# A nanobody on the helix and strands of HupH

The surface this nanobody covers joins a helical, partly acidic edge to neighboring strands that mix charged, polar and aromatic side chains. It belongs to the C-terminal domain-containing HupH hydrogenase expression protein from Pseudomonadota.

Target sequence: MKLDRIPVVSVPVPGRAAGLSGNAPVVLREIAQKVRRLVDANEASTIDLLAMPLTAADLEWLRESLGNGETHISLDAGGESRLDETSCPGVWWVTHHNGQGGVASAFIEVAVVPELVKAPIDDVAAGLERLDLLISDLG

Starting nanobody: QVQLVESGGGLVQAGDSLRLSCAASGRTDLTQYLGWFRQAPGKERERVASIDTVSGSTDYADSVKGRFTISRDNAKRTLYLQMNTLKPEDTAVYYCAAEYTVDWDYWGQGTQVTVSS

Co-folded model of the target and the binder:
């Protein structure tokens, strides 16, 4: 657990003591491949960061290498979600929280517009019913 | 990499106020959330308050709502926790934390707050 001050003290945690594993540059190359597919074929994709064999040092390296872009999105839907554009357009750092302050999932999303930002058509249809009610109340 | 240093803890009486400060340095531009956590003896660490670094939206534990206020001064790169109407059950070590990659990655050393009845 990273919330203890022990992670600041040099008692090693497996993976943390190892530092960089060599897997972060592999992820960066996969991001580039996915960006090429987005450019060539309009194909959006994701990389599940928590499913990868990445150490804390790998994640830090990757986050810092990708940097910040201009667009940062916060969604409040049953827990907080952040979608932060990196310095590479179309490459998004995405985290979802479980309402207890812990991260439930984390992704790189390669897309012109991240999927969570899009309104599902069923939600749009439900919103029309809401609009119809507002209009009917104009009395 | 982010470094966090808390200050402002101490011994106070029930009903008193206290303001904690957390100085942040390093790549603070990459932080997604900043927060205050606390840990009382024999208890698990709990989130007290957090702030979204983009929207400014705040969230509070139920036990401190209406009494505690999280805020920050971007120019000074400092996070604050204003604690009003302190109770003995607020006694704990208080930690400043930052979420940077996929979890609350960075933590301060902690500052003790003791509230006597």
């Amino acid at each position: 657990m990273k919330l203890d001050r022990i992670p600041v003290v040099s008692v090693p945690v497996p993976g943390r003591a190892a530092g960089l594993s060599g897997n972060a540059p592999v992820v960066l190359r996969e991001i580039a491949q996915k960006v090429r597919r987005l450019v060539d074929a309009n194909e959006a994709s994701t990389i599940d960061l928590l499913a990868m064999p990445l150490t804390a040092a790998d994640l830090e390296w990757l986050r810092e290498s990708l940097g910040n872009g201009e667009t940062h999105i916060s969604l409040d839907a049953g827990g907080e979600s952040r979608l932060d554009e990196t310095s590479c357009p179309g490459v998004w750092w995405v985290t979802h929280h479980n309402g207890q302050g812990g991260v439930a999932s984390a992704f790189i999303e390669v897309a012109v517009v991240p999927e969570l930002v899009k309104a599902p058509i069923d939600d749009v249809a439900a919103g029309l019913e809401r609009l119809d009610l507002l209009i009917s109340d104009l009395g | 990499q982010v470094q966090l240093v808390e200050s402002g803890g101490g011994l106070v009486q029930a009903g008193d106020s206290l303001r904690l400060s957390c100085a942040a340095s390093g790549r603070t531009d990459l932080t997604q959330y900043l927060g205050w956590f606390r840990q009382a003896p024999g208890k698990e660490r709990e989130r007290v308050a957090s702030i979204d670094t983009v929207s400014g939206s705040t969230d509070y534990a139920d036990s401190v709502k209406g009494r505690f206020t999280i805020s920050r001064d971007n120019a000074k790169r400092t996070l604050y926790l204003q604690m009003n109407t302190l109770k003995p059950e607020d006694t704990a070590v208080y930690y400043c934390a930052a979420e940077y990659t996929v979890d609350w990655d960075y933590w301060g050393q902690g500052t003790q707050v003791t509230v006597s009845s």

Numbering is sequential along each chain, with no antibody scheme. The binder's CDR1 spans helix and strands, CDR2 faces the strands around target R82, and CDR3 reaches target L50, L59 and E64. Every structure and effect here comes from comparing computed models, and none is measured. Each round alters the binder and is judged against the working design, the best so far.

## Round 1: D52T

In CDR2, D52 hydrogen-bonds to target S74 and forms a salt bridge with R82. For the D52T variant, predicted affinity declines. No reliable pose emerges, plausibly because neutral threonine cannot pair with the arginine's charge. D52 stays.

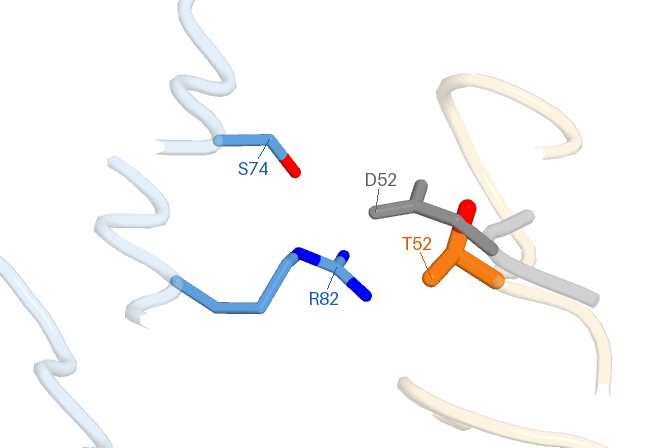
D52T beside target S74 and R82, with the old side chain gray, the new one orange and target residues blue. Throughout, dashed lines are the polar contacts of just the one model drawn; the discussion ignores those that don't recur across predictions.

## Round 2: Q32M

Q32, in CDR1, hydrogen-bonds to target D84 and T95 and meets R82 through packing and a backbone hydrogen bond. The Q32M variant is predicted to be the stronger binder and becomes the working design. Methionine keeps the R82 contacts and trades the polar bonds for packing on W93 and T95, suggesting that this spot prefers nonpolar surface. The pose shifts, adding backbone bonds from binder L30 and Y100 to target R63.

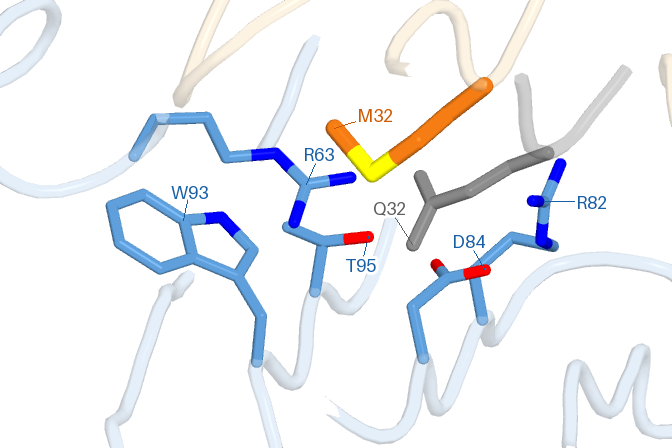
Q32M with target R63, R82, D84, W93 and T95.

## Round 3: Y100E

Y100, in CDR3, lies against and hydrogen-bonds to target R63 and E64. With Y100E, modelled association is on par with the working design, which is retained. The pose shifts and the glutamate sits near like-charged E64. New packing of binder V54 on target S74 may compensate.

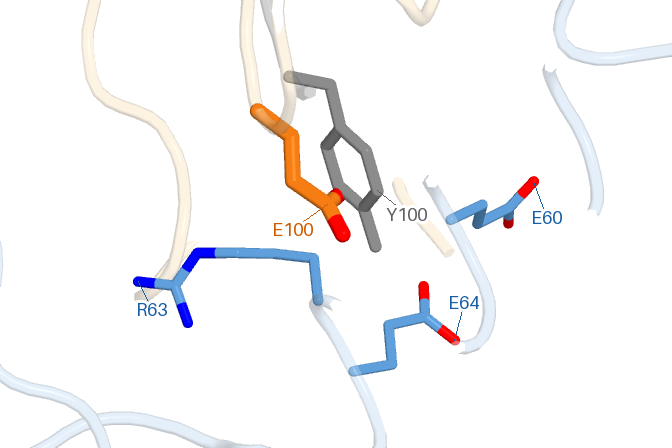
Y100E with target E60, R63 and E64.

## Round 4: L30P

L30, in CDR1, rests on target R63, E64, G67 and N68, with a backbone hydrogen bond to R63. With L30P, predicted binding goes down, and leucine stays. In a shifted pose, proline only grazes N68, and binder M32 loses its backbone bond to target R82. The rigid ring probably reshapes the loop while covering less surface.

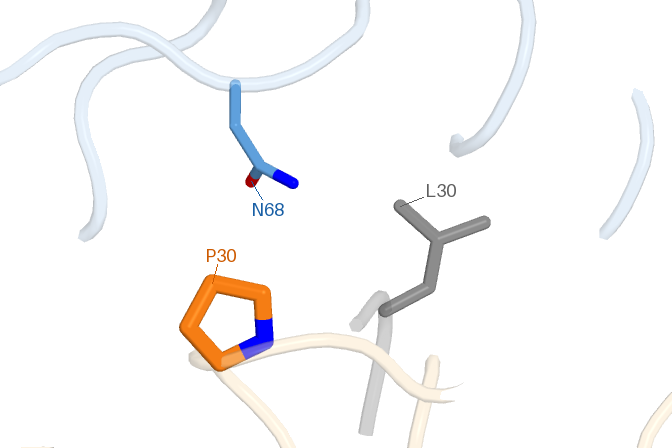
L30P near target N68, with the old binder laid onto the new pose.

## Round 5: L30P + D105P

The replacement of L30, which lies along target R63 to N68, is now paired with one at CDR3's D105, which has no steady target contact. This variant is expected to bind far worse and is dropped. It has no dependable pose. Since the decline exceeds that of L30P alone, the second proline may add harm by distorting CDR3.

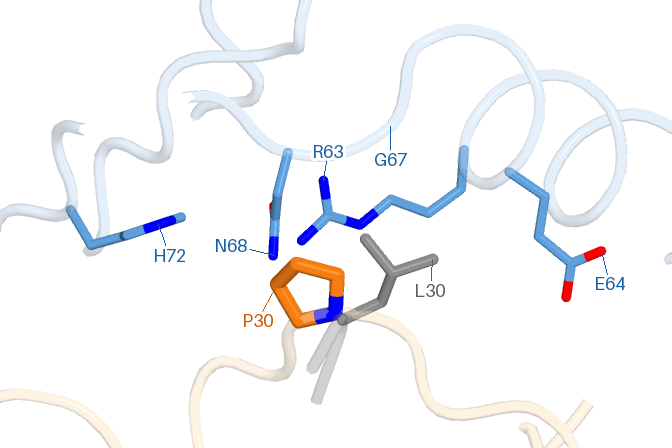
L30P near target R63, E64, G67 and N68, with the variant laid onto the earlier design's pose.

## Round 6: L30T + W104L

L30 covers the end of the target helix, while CDR3's W104 only brushes target G101. With L30T + W104L introduced, computed affinity falls sharply, and both are discarded. No trustworthy pose results. Each replacement removes nonpolar bulk, but their effects cannot be separated.

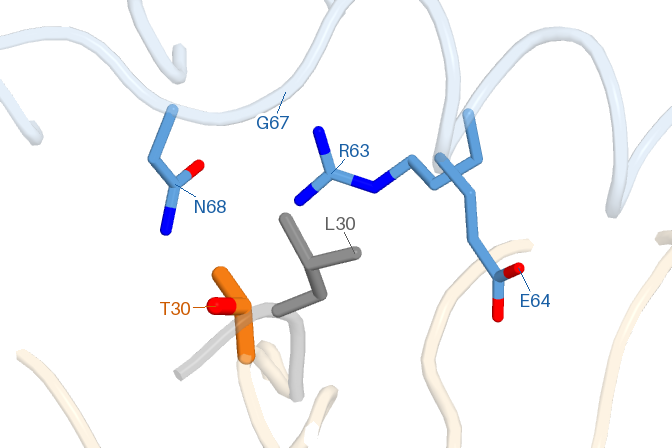
L30T near target R63, E64, G67 and N68, with the variant laid onto the earlier design's pose.

## Round 7: Y33E

In CDR1, the ring of Y33 lies against target R82 and H97. For Y33E, predicted affinity declines steeply, so the working design stands. The pose shifts, and the glutamate sits close to target E80. Repulsion and lost ring packing are the likely costs.

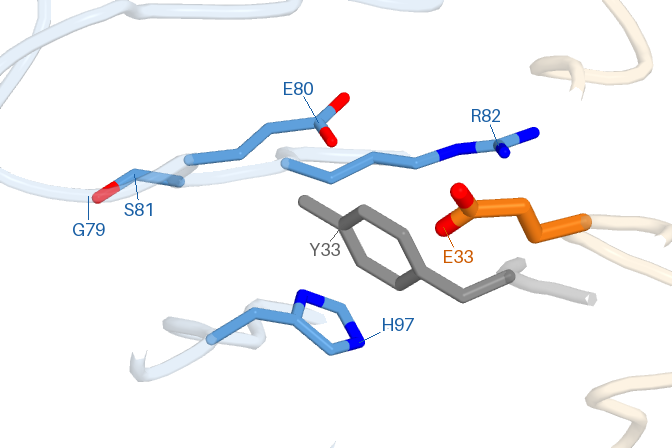
Y33E with target E80, R82 and H97.

## Round 8: Y33F + E99L

Y33 rests on target R82 and H97, and CDR3's E99 hydrogen-bonds to H97. The Y33F + E99L variant is modelled as the stronger binder, and both replacements carry forward. In a shifted pose, F33 packs against E80, R82 and H97, and L99 against H97. A less polar covering may suit this patch, though neither replacement can be credited alone.

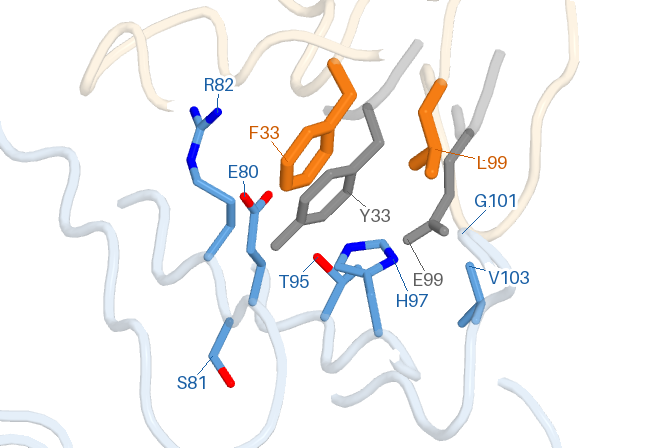
Y33F + E99L with target E80, R82, H97 and V103.

## Round 9: D105I

Binder D105 has no lasting contact with the target. With D105I, predicted association is strongly disfavored, and aspartate stays. No convincing pose is found, and the contacts do not explain why. The aspartate may support the shape of CDR3.

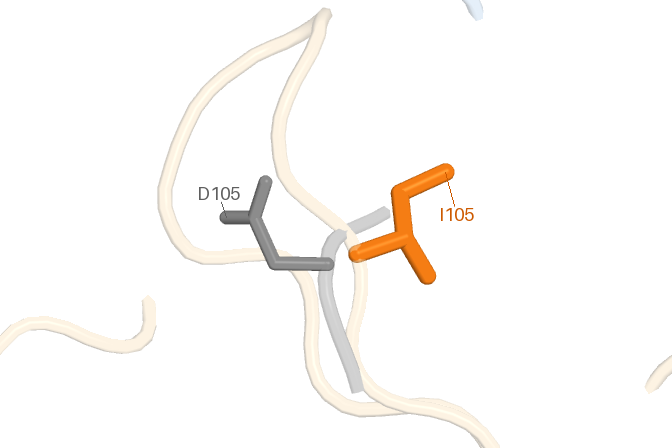
D105I, with the variant laid onto the earlier design's pose and no target residue close enough to draw.

## Round 10: M32V

Binder M32 packs against target R82, W93 and T95, and its backbone bonds to R82. With M32V, expected binding goes up, giving a new working design. Valine keeps only the R82 contacts. Elsewhere, binder D29 gains a hydrogen bond to target N68 and L99 meets V103, while the backbone bonds from L30 and Y100 to R63 disappear. A compact, branched side chain may let the loops settle better.

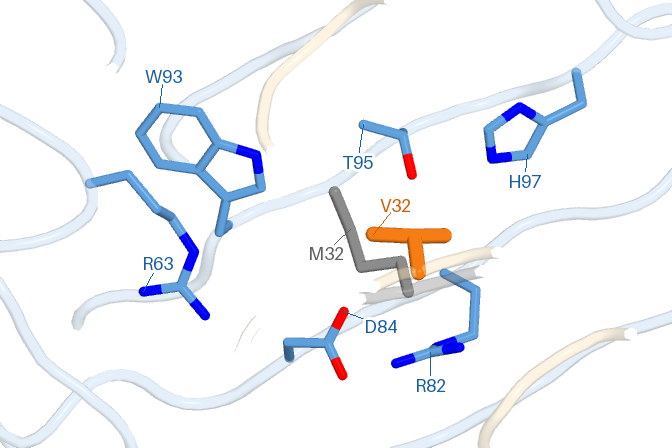
M32V with target R82, D84, W93 and T95.

## Round 11: V32A

Binder V32 touches target R82 through packing and a backbone bond. The V32A variant is predicted to bind worse, so valine stays. Alanine retains both interactions, but binder L99 leaves target V103 and T101 leaves R63. It may be too small to support the surrounding packing.

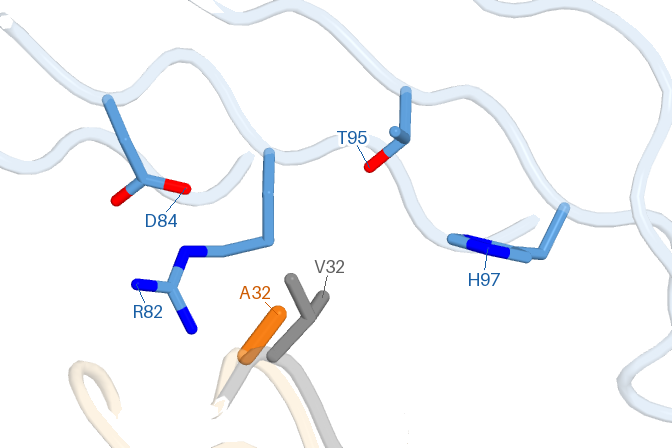
V32A with target R82, D84, T95 and H97.

## Round 12: V32Y

The same valine, seated against target R82, is now enlarged. With V32Y introduced, modelled affinity falls greatly, and the replacement is rejected. No reliable pose forms. A site that accepts flexible methionine probably lacks room for a rigid ring.

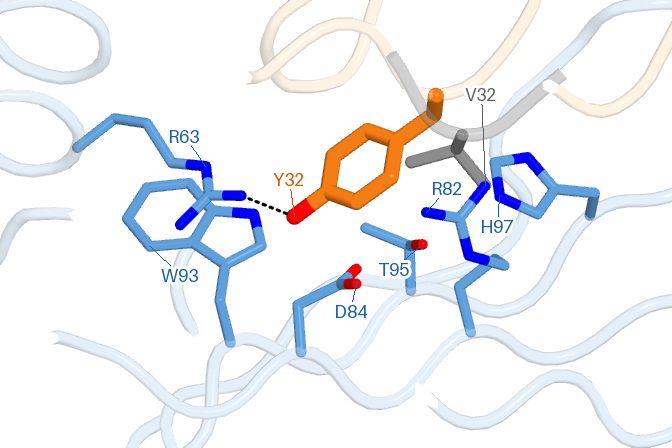
V32Y with target R82, D84, W93 and T95.

## Round 13: L99K + Y100R

In CDR3, L99 contacts target V103, and Y100 packs against and hydrogen-bonds to E64. For L99K + Y100R, predicted affinity declines markedly, and neither is kept. The pose is uncertain. Despite the nearby target glutamates, positive charge apparently cannot make up for lost packing, though either replacement could be responsible.

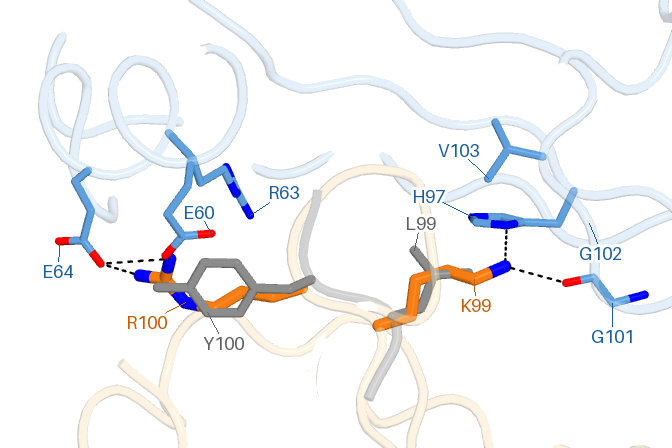
L99K + Y100R with target E60, R63, E64, H97 and V103.

## Round 14: S57R + Y106F

CDR2's S57 skims target E80, and CDR3's Y106 hydrogen-bonds to E60. The S57R + Y106F variant is computed to be the weaker binder and is set aside. R57 forms salt bridges with D76 and E80, while F106, lacking the hydroxyl, hardly reaches E60. Binder D29 also loses its hydrogen bond to target N68. The losses may outweigh the new ion pairs, but neither replacement is isolated.

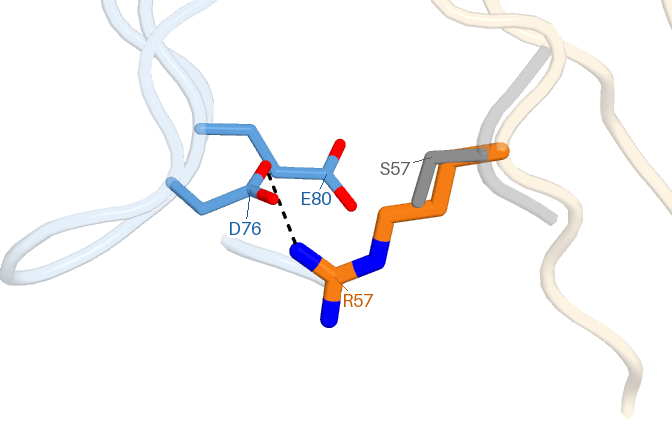
S57R with target D76 and E80.

## Round 15: D52Y

Binder D52 still bonds to target S74 and R82, though it lies near like-charged E80. With D52Y, modelled association is heavily disfavored, and aspartate remains. No dependable pose appears. As with threonine, losing the salt bridge is the likely cause, perhaps worsened here by bulk.

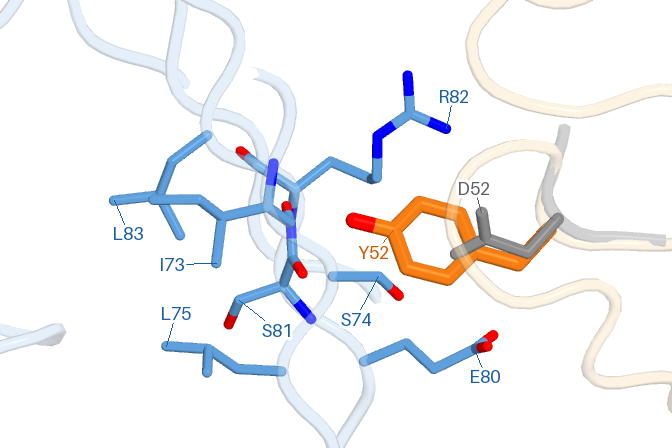
D52Y near target S74, E80 and R82, with the variant laid onto the earlier design's pose.

## What this target wants

The best design comes from round 10 and differs from the start by Q32V + Y33F + E99L. It is predicted to bind far better, with a confidently modelled interface.

Final nanobody: QVQLVESGGGLVQAGDSLRLSCAASGRTDLTVFLGWFRQAPGKERERVASIDTVSGSTDYADSVKGRFTISRDNAKRTLYLQMNTLKPEDTAVYYCAALYTVDWDYWGQGTQVTVSS

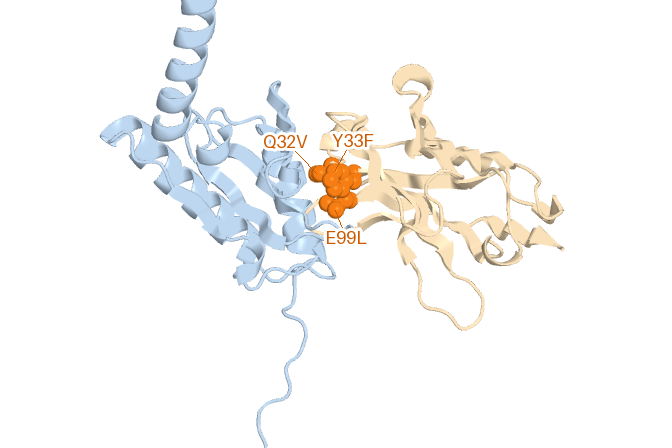
The final complex, with the target pale blue, the binder pale orange and side chains that differ from the start as orange spheres.

On the strands, the predictions favor binder D52 paired with target R82, and a compact nonpolar valine at 32, ahead of methionine, alanine or tyrosine. They favor F33 and L99 as a pair, covering target E80, H97 and V103.

Along the helix, they favor keeping binder L30 against target R63, E64 and N68. Y100 and Y106 offer hydrogen bonds to E64 and E60, although position 100 tolerates glutamate. Binder T101 and V102 pack near target L59 and L50 but remain untested.

The predictions disfavor proline at 30, a bulky ring at 32, an acid at 33, the basic pair at 99 and 100, and replacing D52 or even D105, which makes no steady contact with the target.